A binder for this site on a pyridoxamine 5'-phosphate oxidase N-terminal domain-containing protein from Actinomycetota faces mixed chemistry. Across the site's strands and loops, nonpolar side chains lie beside arginines, acidic residues and backbone groups. Covering the greasy parts means displacing water from their polar neighbours, which then need new partners.

Target sequence: MLTVTDEFMAFWQERHLCTLTTVRPTGTPHVVPVGATLDLAAGVARVITSGGSAKVRHIRSAGTTPAALCQVDGRRWSTVEGVARILDDPESVADAVRRYTERYKPPRPNPERVVIEIAITRVLGTVR

Starting antibody variable domains: VH: QVQLVQSGAEVKKPGSSVKVSCKASGGNFDHLVLSWVRQAPGQGLEYLGWILPRVGYTKYNEKFKGRVTITADKSTSTAYMELSSLRSEDTAVYYCARPINLNPFLPDNRSYWGQGTMVTVSS VL: DVVMTQSPLSLPVTLGQPASISCRSSQSLVDENGETLLYWFQQRPGQSPRRLIYKASNRDSGVPDRFSGSGSGTDFTLKISRVEAEDVGVYYCMQSIDDEYTFGQGTKLEIK

Here is the predicted structure of the unmutated complex.
Amino acid sequence: MLTVTDEFMAFWQERHLCTLTTVRPTGTPHVVPVGATLDLAAGVARVITSGGSAKVRHIRSAGTTPAALCQVDGRRWSTVEGVARILDDPESVADAVRRYTERYKPPRPNPERVVIEIAITRVLGTVR
Amino acid sequence: QVQLVQSGAEVKKPGSSVKVSCKASGGNFDHLVLSWVRQAPGQGLEYLGWILPRVGYTKYNEKFKGRVTITADKSTSTAYMELSSLRSEDTAVYYCARPINLNPFLPDNRSYWGQGTMVTVSS
Amino acid sequence: DVVMTQSPLSLPVTLGQPASISCRSSQSLVDENGETLLYWFQQRPGQSPRRLIYKASNRDSGVPDRFSGSGSGTDFTLKISRVEAEDVGVYYCMQSIDDEYTFGQGTKLEIK
């Protein structure tokens, strides 16, 4: 069964913005604030964003690429690392929007919305 | 429990390619980060690379850059390792394995190894 | 690149006596969580490798308690408190820092 703590689950359910780190085509880091949701059953994190954004272009140019999400609240911090891909089919977007809405608020309408899906391979932090 | 079953032994000529298969059963294939490790006769273990089947992402040992291709077919729960431009020093037993669990949300921490596939490269 | 160095490479041991295998890494194997990413494998003659120890000191299920791992940072030891005939084989340490693997050269344990 799952090996994560109740504290980990609670921290990722609380409203916290995360930083998303992705890799530019040049190999340098790109870091921006995002909202994110975890799906433990599928082992992924999801970020909704605009399809024209730099982070989406970076991931699309590579097909898949390493990525990390970090959230910090004082002494509590948690990072999930993994491999990102872009999903743009309507079902994936709708599911990600629903999950985002549950954690945060309904997002503004965005016909260019896509999902950054991160298949998680590592968890770090004081909360894990 | 996960079981890893590999394809049979192969004899190849120098300059050719070999593709070894590894069928996984008993677990969720999407969550198995599957690695390939080889062992030349009388020698130690050498990591080649791994694949994350959910997204098809791979990592390769730099030593084998350009010669190794690792793929996965989710519909058959099978991973493949292809080694090209074979040389006699590529003669080895090739293992598919999950030496460690890289998925932090899976409780199954067990190590899984296939039975190995002997690949002999000779003229 | 992380280099893993084992010693000795050959280890003859009398049945019932202790054995100790050393493994050294070229860099620290401690991650941000304080976990030590060092593993020990046993390969009996003609068999696939079997993991004995994960994260430096934790025995896998089914591994006899005569096996123990210790160490931190860059220096690690696998100990067998009383060697049995079934312990014959080659022992490998492995690191997983940065999610790629490097094995030590192996230590061949033989009786006598």
């Amino acid at each position: 069964m799952l090996t994560v703590t109740d504290e980990f689950m609670a921290f990722w359910q609380e409203r916290h913005l995360c930083t998303l780190t992705t890799v530019r085509p040049t190999g340098t880091p790109h870091v921006v604030p995002v909202g994110a949701t975890l799906d433990l059953a599928a082992g992924v994190a999801r970020v909704i964003t605009s399809g024209g954004s730099a982070k989406v272009r970076h991931i699309r140019s590579a097909g898949t690429t390493p990525a990390a999400l970090c959230q910090v609240d004082g002494r509590r911090w948690s990072t999930v690392e993994g491999v990102a891909r872009i999903l743009d089919d309507p079902e994936s977007v709708a599911d990600a929007v629903r999950r985002y809405t549950e954690r945060y608020k309904p997002p503004r309408p965005n016909p260019e919305r896509v999902v950054i899906e991160i298949a998680i391979t590592r968890v770090l932090g004081t909360v894990r | 429990q996960v079981q890893l079953v590999q394809s049979g032994a192969e004899v190849k000529k120098p300059g050719s390619s070999v593709k070894v298969s590894c069928k996984a059963s008993g677990g969720n294939f999407d969550h198995l980060v599957l690695s390939w490790v080889r062992q030349a006769p009388g020698q130690g273990l050498e990591y080649l690379g791994w694949i994350l089947p959910r997204v098809g992402y791979t990592k390769y040992n730099e030593k084998f850059k350009g010669r190794v291709t690792i793929t996965a077919d989710k519909s058959t729960s099978t991973a493949y390792m292809e080694l090209s431009s074979l040389r006699s020093e590529d003669t080895a037993v090739y293992y598919c394995a999950r030496p460690i669990n890289l998925n932090p949300f899976l409780p199954d921490n067990r190590s899984y190894w296939g039975q190995g596939t002997m690949v002999t490269v000779s003229s | 690149d992380v280099v893993m160095t084992q010693s000795p490479l050959s280890l003859p041991v009398t049945l019932g006596q202790p054995a100790s295998i050393s493994c050294r890494s070229s860099q620290s194997l401690v991650d941000e969580n304080g976990e030590t990413l060092l593993y020990w494998f046993q390969q009996r003659p003609g068999q696939s490798p079997r993991r004995l120890i994960y994260k430096a000191s934790n025995r896998d299920s089914g591994v006899p308690d005569r096996f123990s791992g210790s160490g931190s940072g860059t220096d690690f030891t696998l100990k067998i408190s009383r060697v049995e005939a079934e312990d014959v084989g080659v022992y490998y340490c492995m690191q997983s820092i940065d999610d790629e693997y490097t094995f030590g050269q192996g230590t061949k344990l033989e009786i006598k």

Numbering runs sequentially along each chain, not by an antibody scheme. All structures and binding effects here are a computational model's plausible estimates, not measurements. Each variant is built on and compared with the best design so far, the incumbent.

Heavy-chain Arg54 forms a salt bridge with target Glu117, while heavy-chain Pro104 lies along target residues 120–123. Is heavy-chain p.Arg54Met with p.Pro104Tyr an upgrade for binding?

Prediction: No, it is a downgrade. The variant cannot be placed reliably on the target. Losing the charge pair or proline's restraint on the loop could each be responsible.

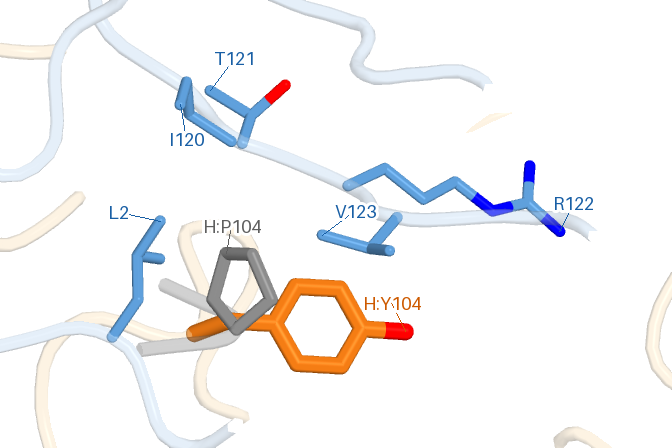
Heavy-chain p.Pro104Tyr is shown with the old side chain gray, the new one orange, and target Leu2 and Ile120 through Val123 blue. Here and below, any dashes link polar atoms that lie close in one sampled model; a bond that most other predictions lack is treated as absent in the text.

Heavy-chain Val55 rests against target Val83 and Arg85, and light-chain Asn33 hydrogen-bonds to the target backbone at Val123 and Gly125. Do heavy-chain p.Val55Trp and light-chain p.Asn33Met favour complex formation?

Prediction: They strongly disfavour it. The new contacts are uncertain, but tryptophan may be too bulky, and methionine cannot reproduce the amide's hydrogen bonds.

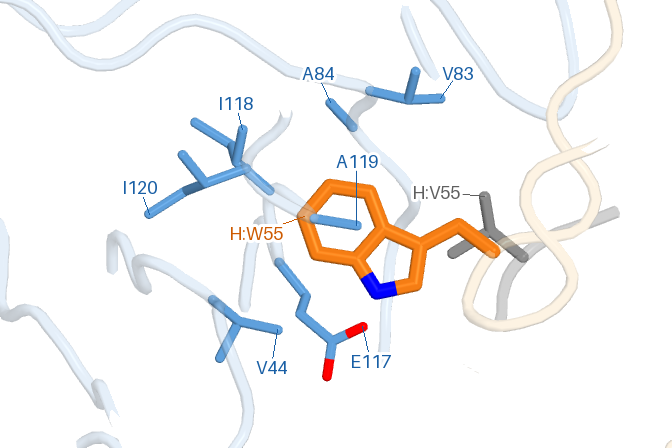
Heavy-chain p.Val55Trp is overlaid on the incumbent's pose near target Val44, Val83 and Glu117.

Heavy-chain Asn103 grazes target Ile120 and Thr121, while heavy-chain Phe105 sits in a nonpolar target pocket that includes Phe8, Leu40 and Ile120. With heavy-chain p.Asn103Phe and p.Phe105Arg, does the antibody hold on as well?

Prediction: No, it holds on far less well. No dependable pose emerges. Burying arginine's charge is a likely cost, though the added ring at 103 may contribute.

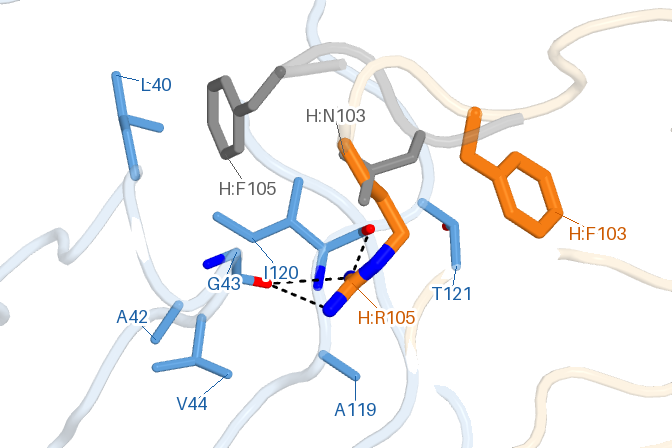
Heavy-chain p.Phe105Arg and p.Asn103Phe appear near target Leu40, Gly43 and Ile120.

Heavy-chain His31 hydrogen-bonds to the backbone of target Ala42, and the backbone of heavy-chain Pro104 bonds to target Thr3. Does heavy-chain p.His31Tyr with p.Pro104Leu hurt binding?

Prediction: Yes, binding suffers greatly. The geometry is unresolved, so a lost histidine bond and a looser loop are only possible explanations.

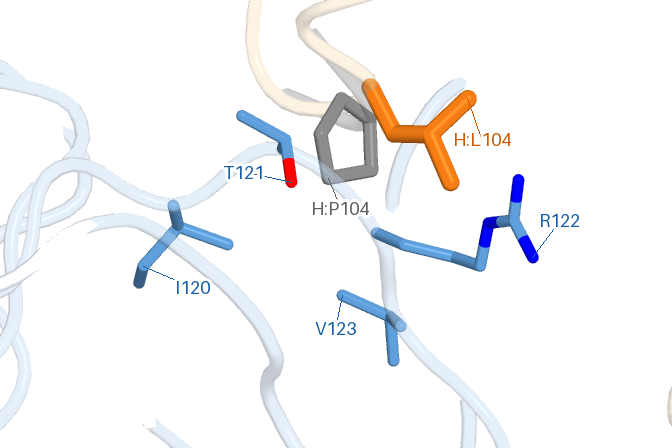
Heavy-chain p.Pro104Leu is drawn beside target Ile120 through Val123.

Heavy-chain Gly56 has no lasting target contact, and heavy-chain Leu106 only brushes target Met1 and Thr3. After heavy-chain p.Gly56Ser and p.Leu106Val, how well does the antibody bind?

Prediction: Probably less well than before. Its placement is uncertain, and the sparse original contacts do not explain the decline.

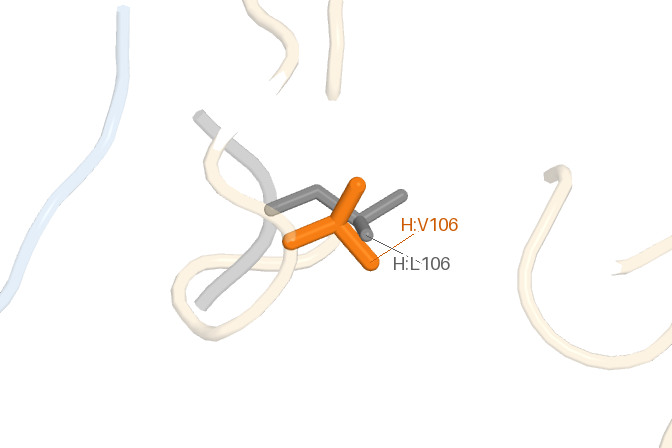
Heavy-chain p.Leu106Val is shown with no target residue close enough to draw.

Heavy-chain Pro104 lies against the target strand carrying Arg122, with heavy-chain Leu106 at the interface's edge. Is heavy-chain p.Pro104Val with p.Leu106Glu an upgrade?

Prediction: No, it is a steep downgrade, with no trustworthy pose. Removing the proline ring may unsettle the loop, and glutamate may be costly to draw out of water.

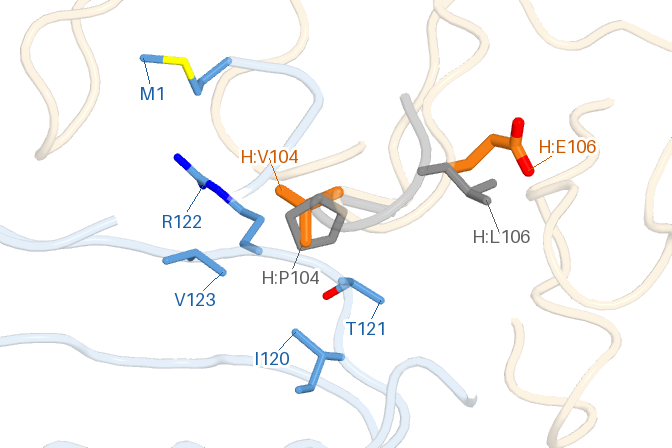
Heavy-chain p.Pro104Val and p.Leu106Glu appear with target Met1 and Ile120 through Val123.

Light-chain Asp98 makes only glancing contact with target Arg122. Is complex formation favoured or disfavoured by light-chain p.Asp98Arg?

Prediction: Favoured, and this variant becomes the incumbent. The new arginine finds no steady target partner, and heavy-chain Phe105 loses contact with target Val123, so the contacts leave the gain unexplained.

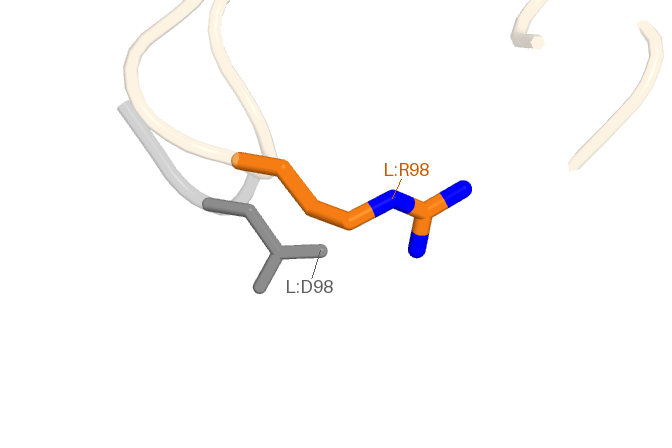
Light-chain p.Asp98Arg is shown with no target residue in drawing range.

Two salt bridges join heavy-chain Arg54 to target Glu117 and light-chain Asp99 to target Arg122. Does a variant with heavy-chain p.Arg54Phe and light-chain p.Asp99Glu hold on as well as the incumbent?

Prediction: No, its hold is much weaker. Its contacts cannot be assigned, but phenylalanine cannot pair with an acid, and glutamate's extra length may misplace the other bridge.

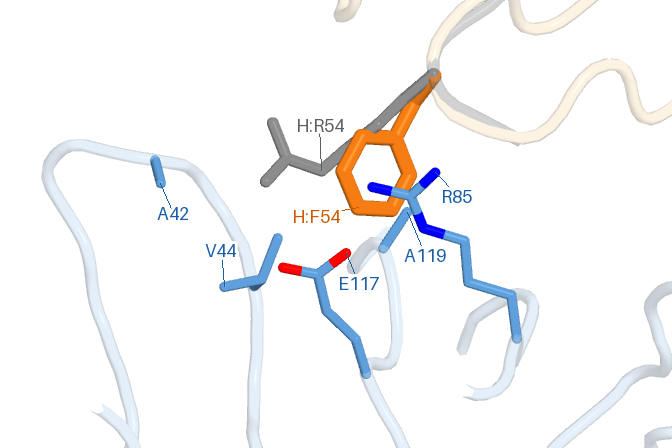
Heavy-chain p.Arg54Phe is drawn near target Val44, Arg85 and Glu117.

Heavy-chain Arg54 also touches target Val44, while heavy-chain Tyr57 covers target Pro66 and Val83. Does binding suffer with heavy-chain p.Arg54Tyr and p.Tyr57Asp?

Prediction: Yes, severely. No clear binding arrangement emerges, plausibly because both a salt bridge and an aromatic cover for nonpolar surface are removed.

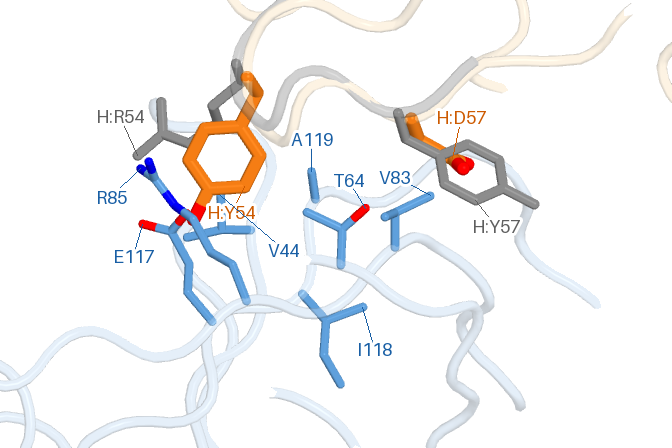
Heavy-chain p.Arg54Tyr and p.Tyr57Asp are overlaid on the incumbent's pose near target Val44, Val83 and Glu117.

Heavy-chain Tyr57 meets target Pro66 and Val83, whereas light-chain Tyr54, in the framework, has no consistent target contact. How well does the antibody bind after heavy-chain p.Tyr57Phe and light-chain p.Tyr54Val?

Prediction: Probably far less well. The pose is unreliable and the earlier contacts offer no clear cause. The heavy-chain hydroxyl may matter, or the light-chain ring may support the binding loops.

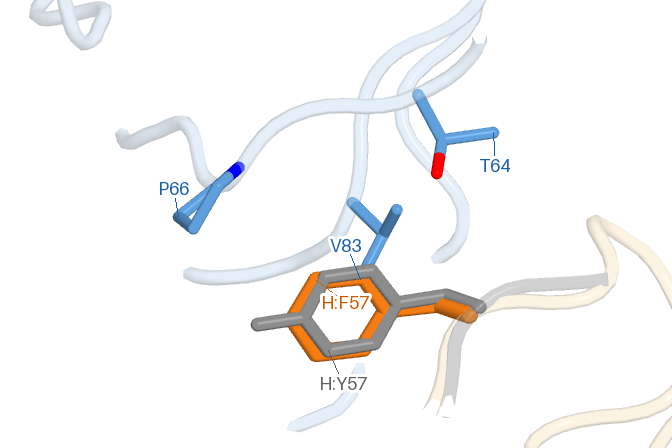
Heavy-chain p.Tyr57Phe appears beside target Thr64, Pro66 and Val83.

Heavy-chain Phe105 contacts target Val4, Phe8, Leu40, Gly43 and Ile120. Is heavy-chain p.Phe105Leu an upgrade over the incumbent?

Prediction: Yes, a large one, and it is carried forward. Leucine keeps all those contacts except Val4, and heavy-chain Asn103 gains hydrogen bonds to the target backbone at Gly43 and Ile120. Heavy-chain His31 loses its bond to target Ala42, and heavy-chain Pro104 its contact with target Ile120. The smaller nonpolar side chain may let the loop seat better.

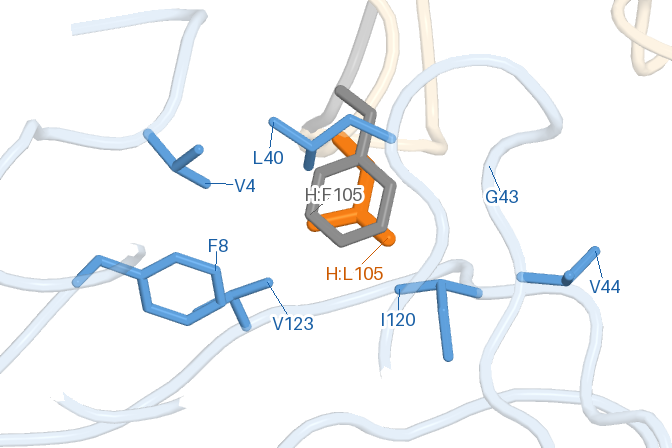
Heavy-chain p.Phe105Leu is shown among target Val4, Phe8, Leu40, Gly43 and Ile120.

Heavy-chain Asn101, in the same loop, has no regular target partner. Does heavy-chain p.Asn101Gln favour or disfavour complex formation?

Prediction: Neither, so the incumbent stays. The longer amide reaches target Leu2, but this contact apparently adds little.

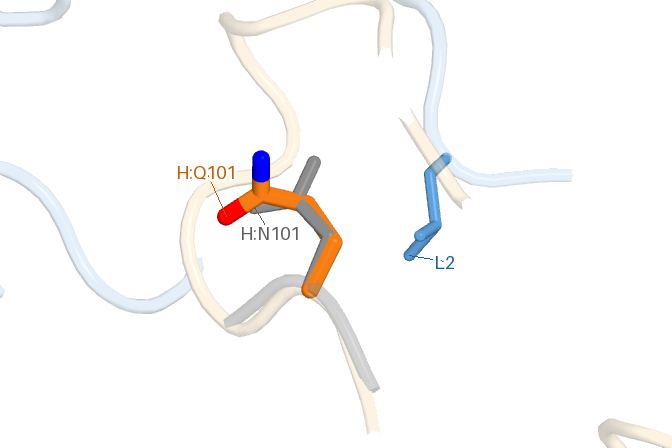
Heavy-chain p.Asn101Gln is drawn beside target Leu2.

Heavy-chain Asn103 now bonds to the backbone of target Gly43 and Ile120, and heavy-chain Leu106 leans on that glycine. With heavy-chain p.Asn103Asp and p.Leu106Phe, does the antibody keep its hold?

Prediction: No, it holds on far less well, and its position is uncertain. Aspartate lacks the amide's hydrogen-bond donor and may repel backbone carbonyls, while phenylalanine could crowd the loop.

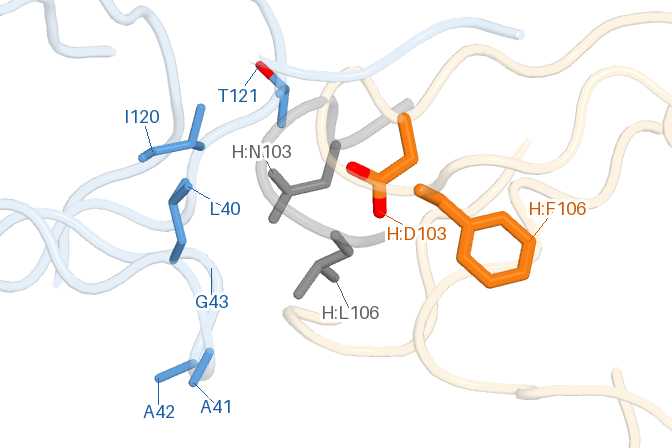
Heavy-chain p.Asn103Asp and p.Leu106Phe appear near target Leu40, Gly43 and Ile120.

Light-chain Arg98 only skims target Arg122 in the incumbent. Does the reversal, light-chain p.Arg98Asp, hurt binding?

Prediction: No, it is essentially neutral, and the incumbent keeps arginine. Aspartate makes the same marginal contact, suggesting that arginine's earlier advantage depends on the surrounding design.

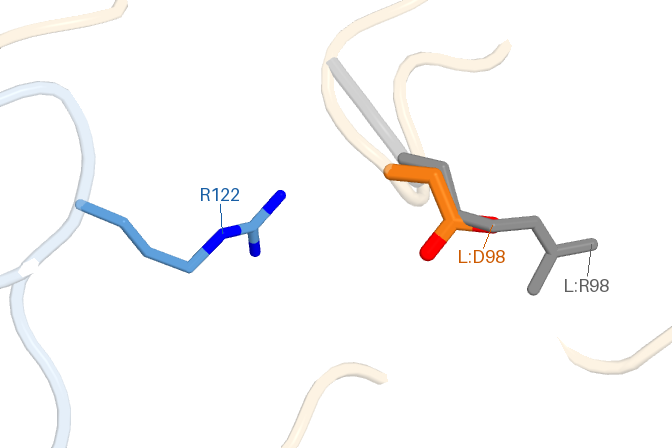
Light-chain p.Arg98Asp is shown with target Arg122.

Neither heavy-chain Pro53 nor heavy-chain Asn101 steadily touches the target. After heavy-chain p.Pro53Val and p.Asn101Gln, how well does the antibody bind?

Prediction: Probably better than before, and both replacements are kept. Neither new residue makes a lasting contact, but heavy-chain His31 bonds to the backbone of target Ala41, and heavy-chain Arg54 settles against target Glu117. Since glutamine alone is neutral, a loop adjustment around valine is plausible, though it may need both changes.

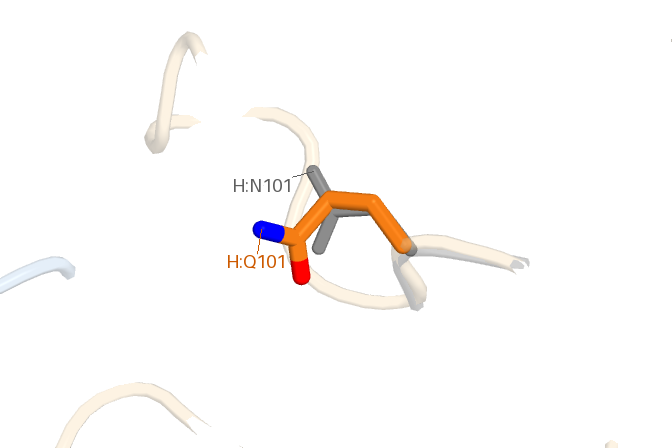
Heavy-chain p.Asn101Gln appears with no target residue near enough to include.

Heavy-chain His31 bonds to target Ala41, and heavy-chain Arg54 retains its salt bridge to target Glu117. Is heavy-chain p.His31Arg with p.Arg54Tyr an upgrade?

Prediction: No, it is a major downgrade. The new arginine bonds to the backbone of target Ala42, the tyrosine touches target Val44 and hydrogen-bonds to Glu117, and heavy-chain Leu52 loses contact with target Ala119. A neutral hydrogen bond may be a poor substitute for the charge pair, although neither replacement is tested alone.

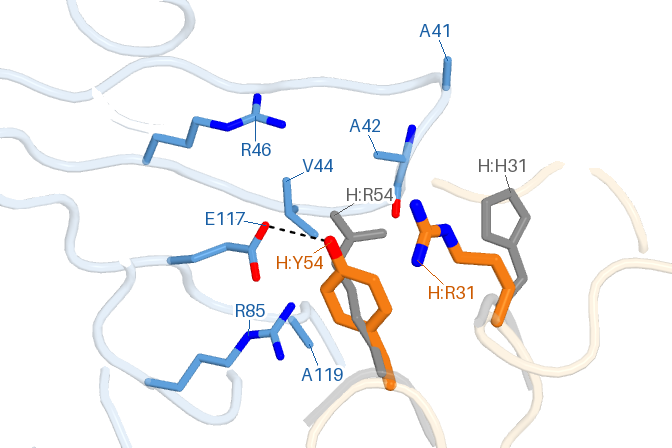
Heavy-chain p.Arg54Tyr and p.His31Arg are drawn near target Ala41, Ala42, Val44 and Glu117.

The best design overall carries heavy-chain p.Pro53Val, p.Asn101Gln and p.Phe105Leu with light-chain p.Asp98Arg. It is predicted to bind far better than the starting antibody, and its interface is modelled with confidence.

Final sequences: VH: QVQLVQSGAEVKKPGSSVKVSCKASGGNFDHLVLSWVRQAPGQGLEYLGWILVRVGYTKYNEKFKGRVTITADKSTSTAYMELSSLRSEDTAVYYCARPIQLNPLLPDNRSYWGQGTMVTVSS VL: DVVMTQSPLSLPVTLGQPASISCRSSQSLVDENGETLLYWFQQRPGQSPRRLIYKASNRDSGVPDRFSGSGSGTDFTLKISRVEAEDVGVYYCMQSIRDEYTFGQGTKLEIK

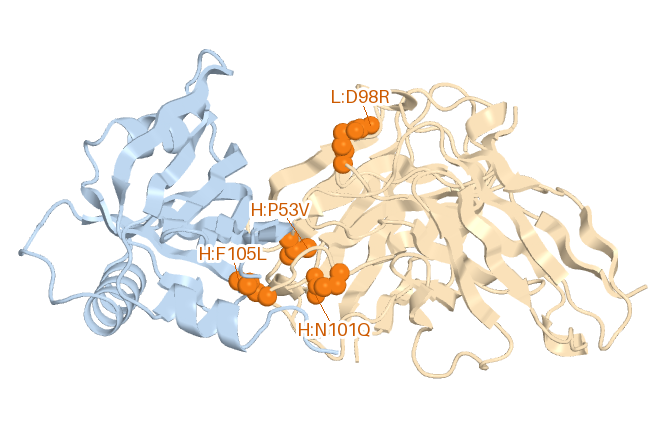
The final complex shows the target in pale blue and the antibody in pale orange, with side chains that differ from the start as orange spheres.

The predictions favour a medium-sized nonpolar side chain at heavy-chain 105, where leucine outperforms phenylalanine against target Phe8, Leu40 and Ile120. Around it, the favoured heavy-chain loop has an amide at 103 to bond to the target backbone, proline at 104 and leucine at 106. Heavy-chain Val53 and Gln101 together appear to help indirectly, while light-chain 98 accepts either charge once Leu105 is present in the heavy chain.

The favoured interface also pairs heavy-chain Arg54 with target Glu117 and light-chain Asp99 with target Arg122. Heavy-chain Leu52, Val55 and Tyr57 cover the patch around target Val83, and the light-chain Asn33 amide engages the target backbone. Support for retaining these residues comes from modelled contacts and paired replacements, so their individual importance is uncertain. On that evidence, the predictions favour avoiding charges on the nonpolar patches, neutral substitutes for heavy-chain Arg54, loss of the backbone-binding amides and removal of heavy-chain Pro104.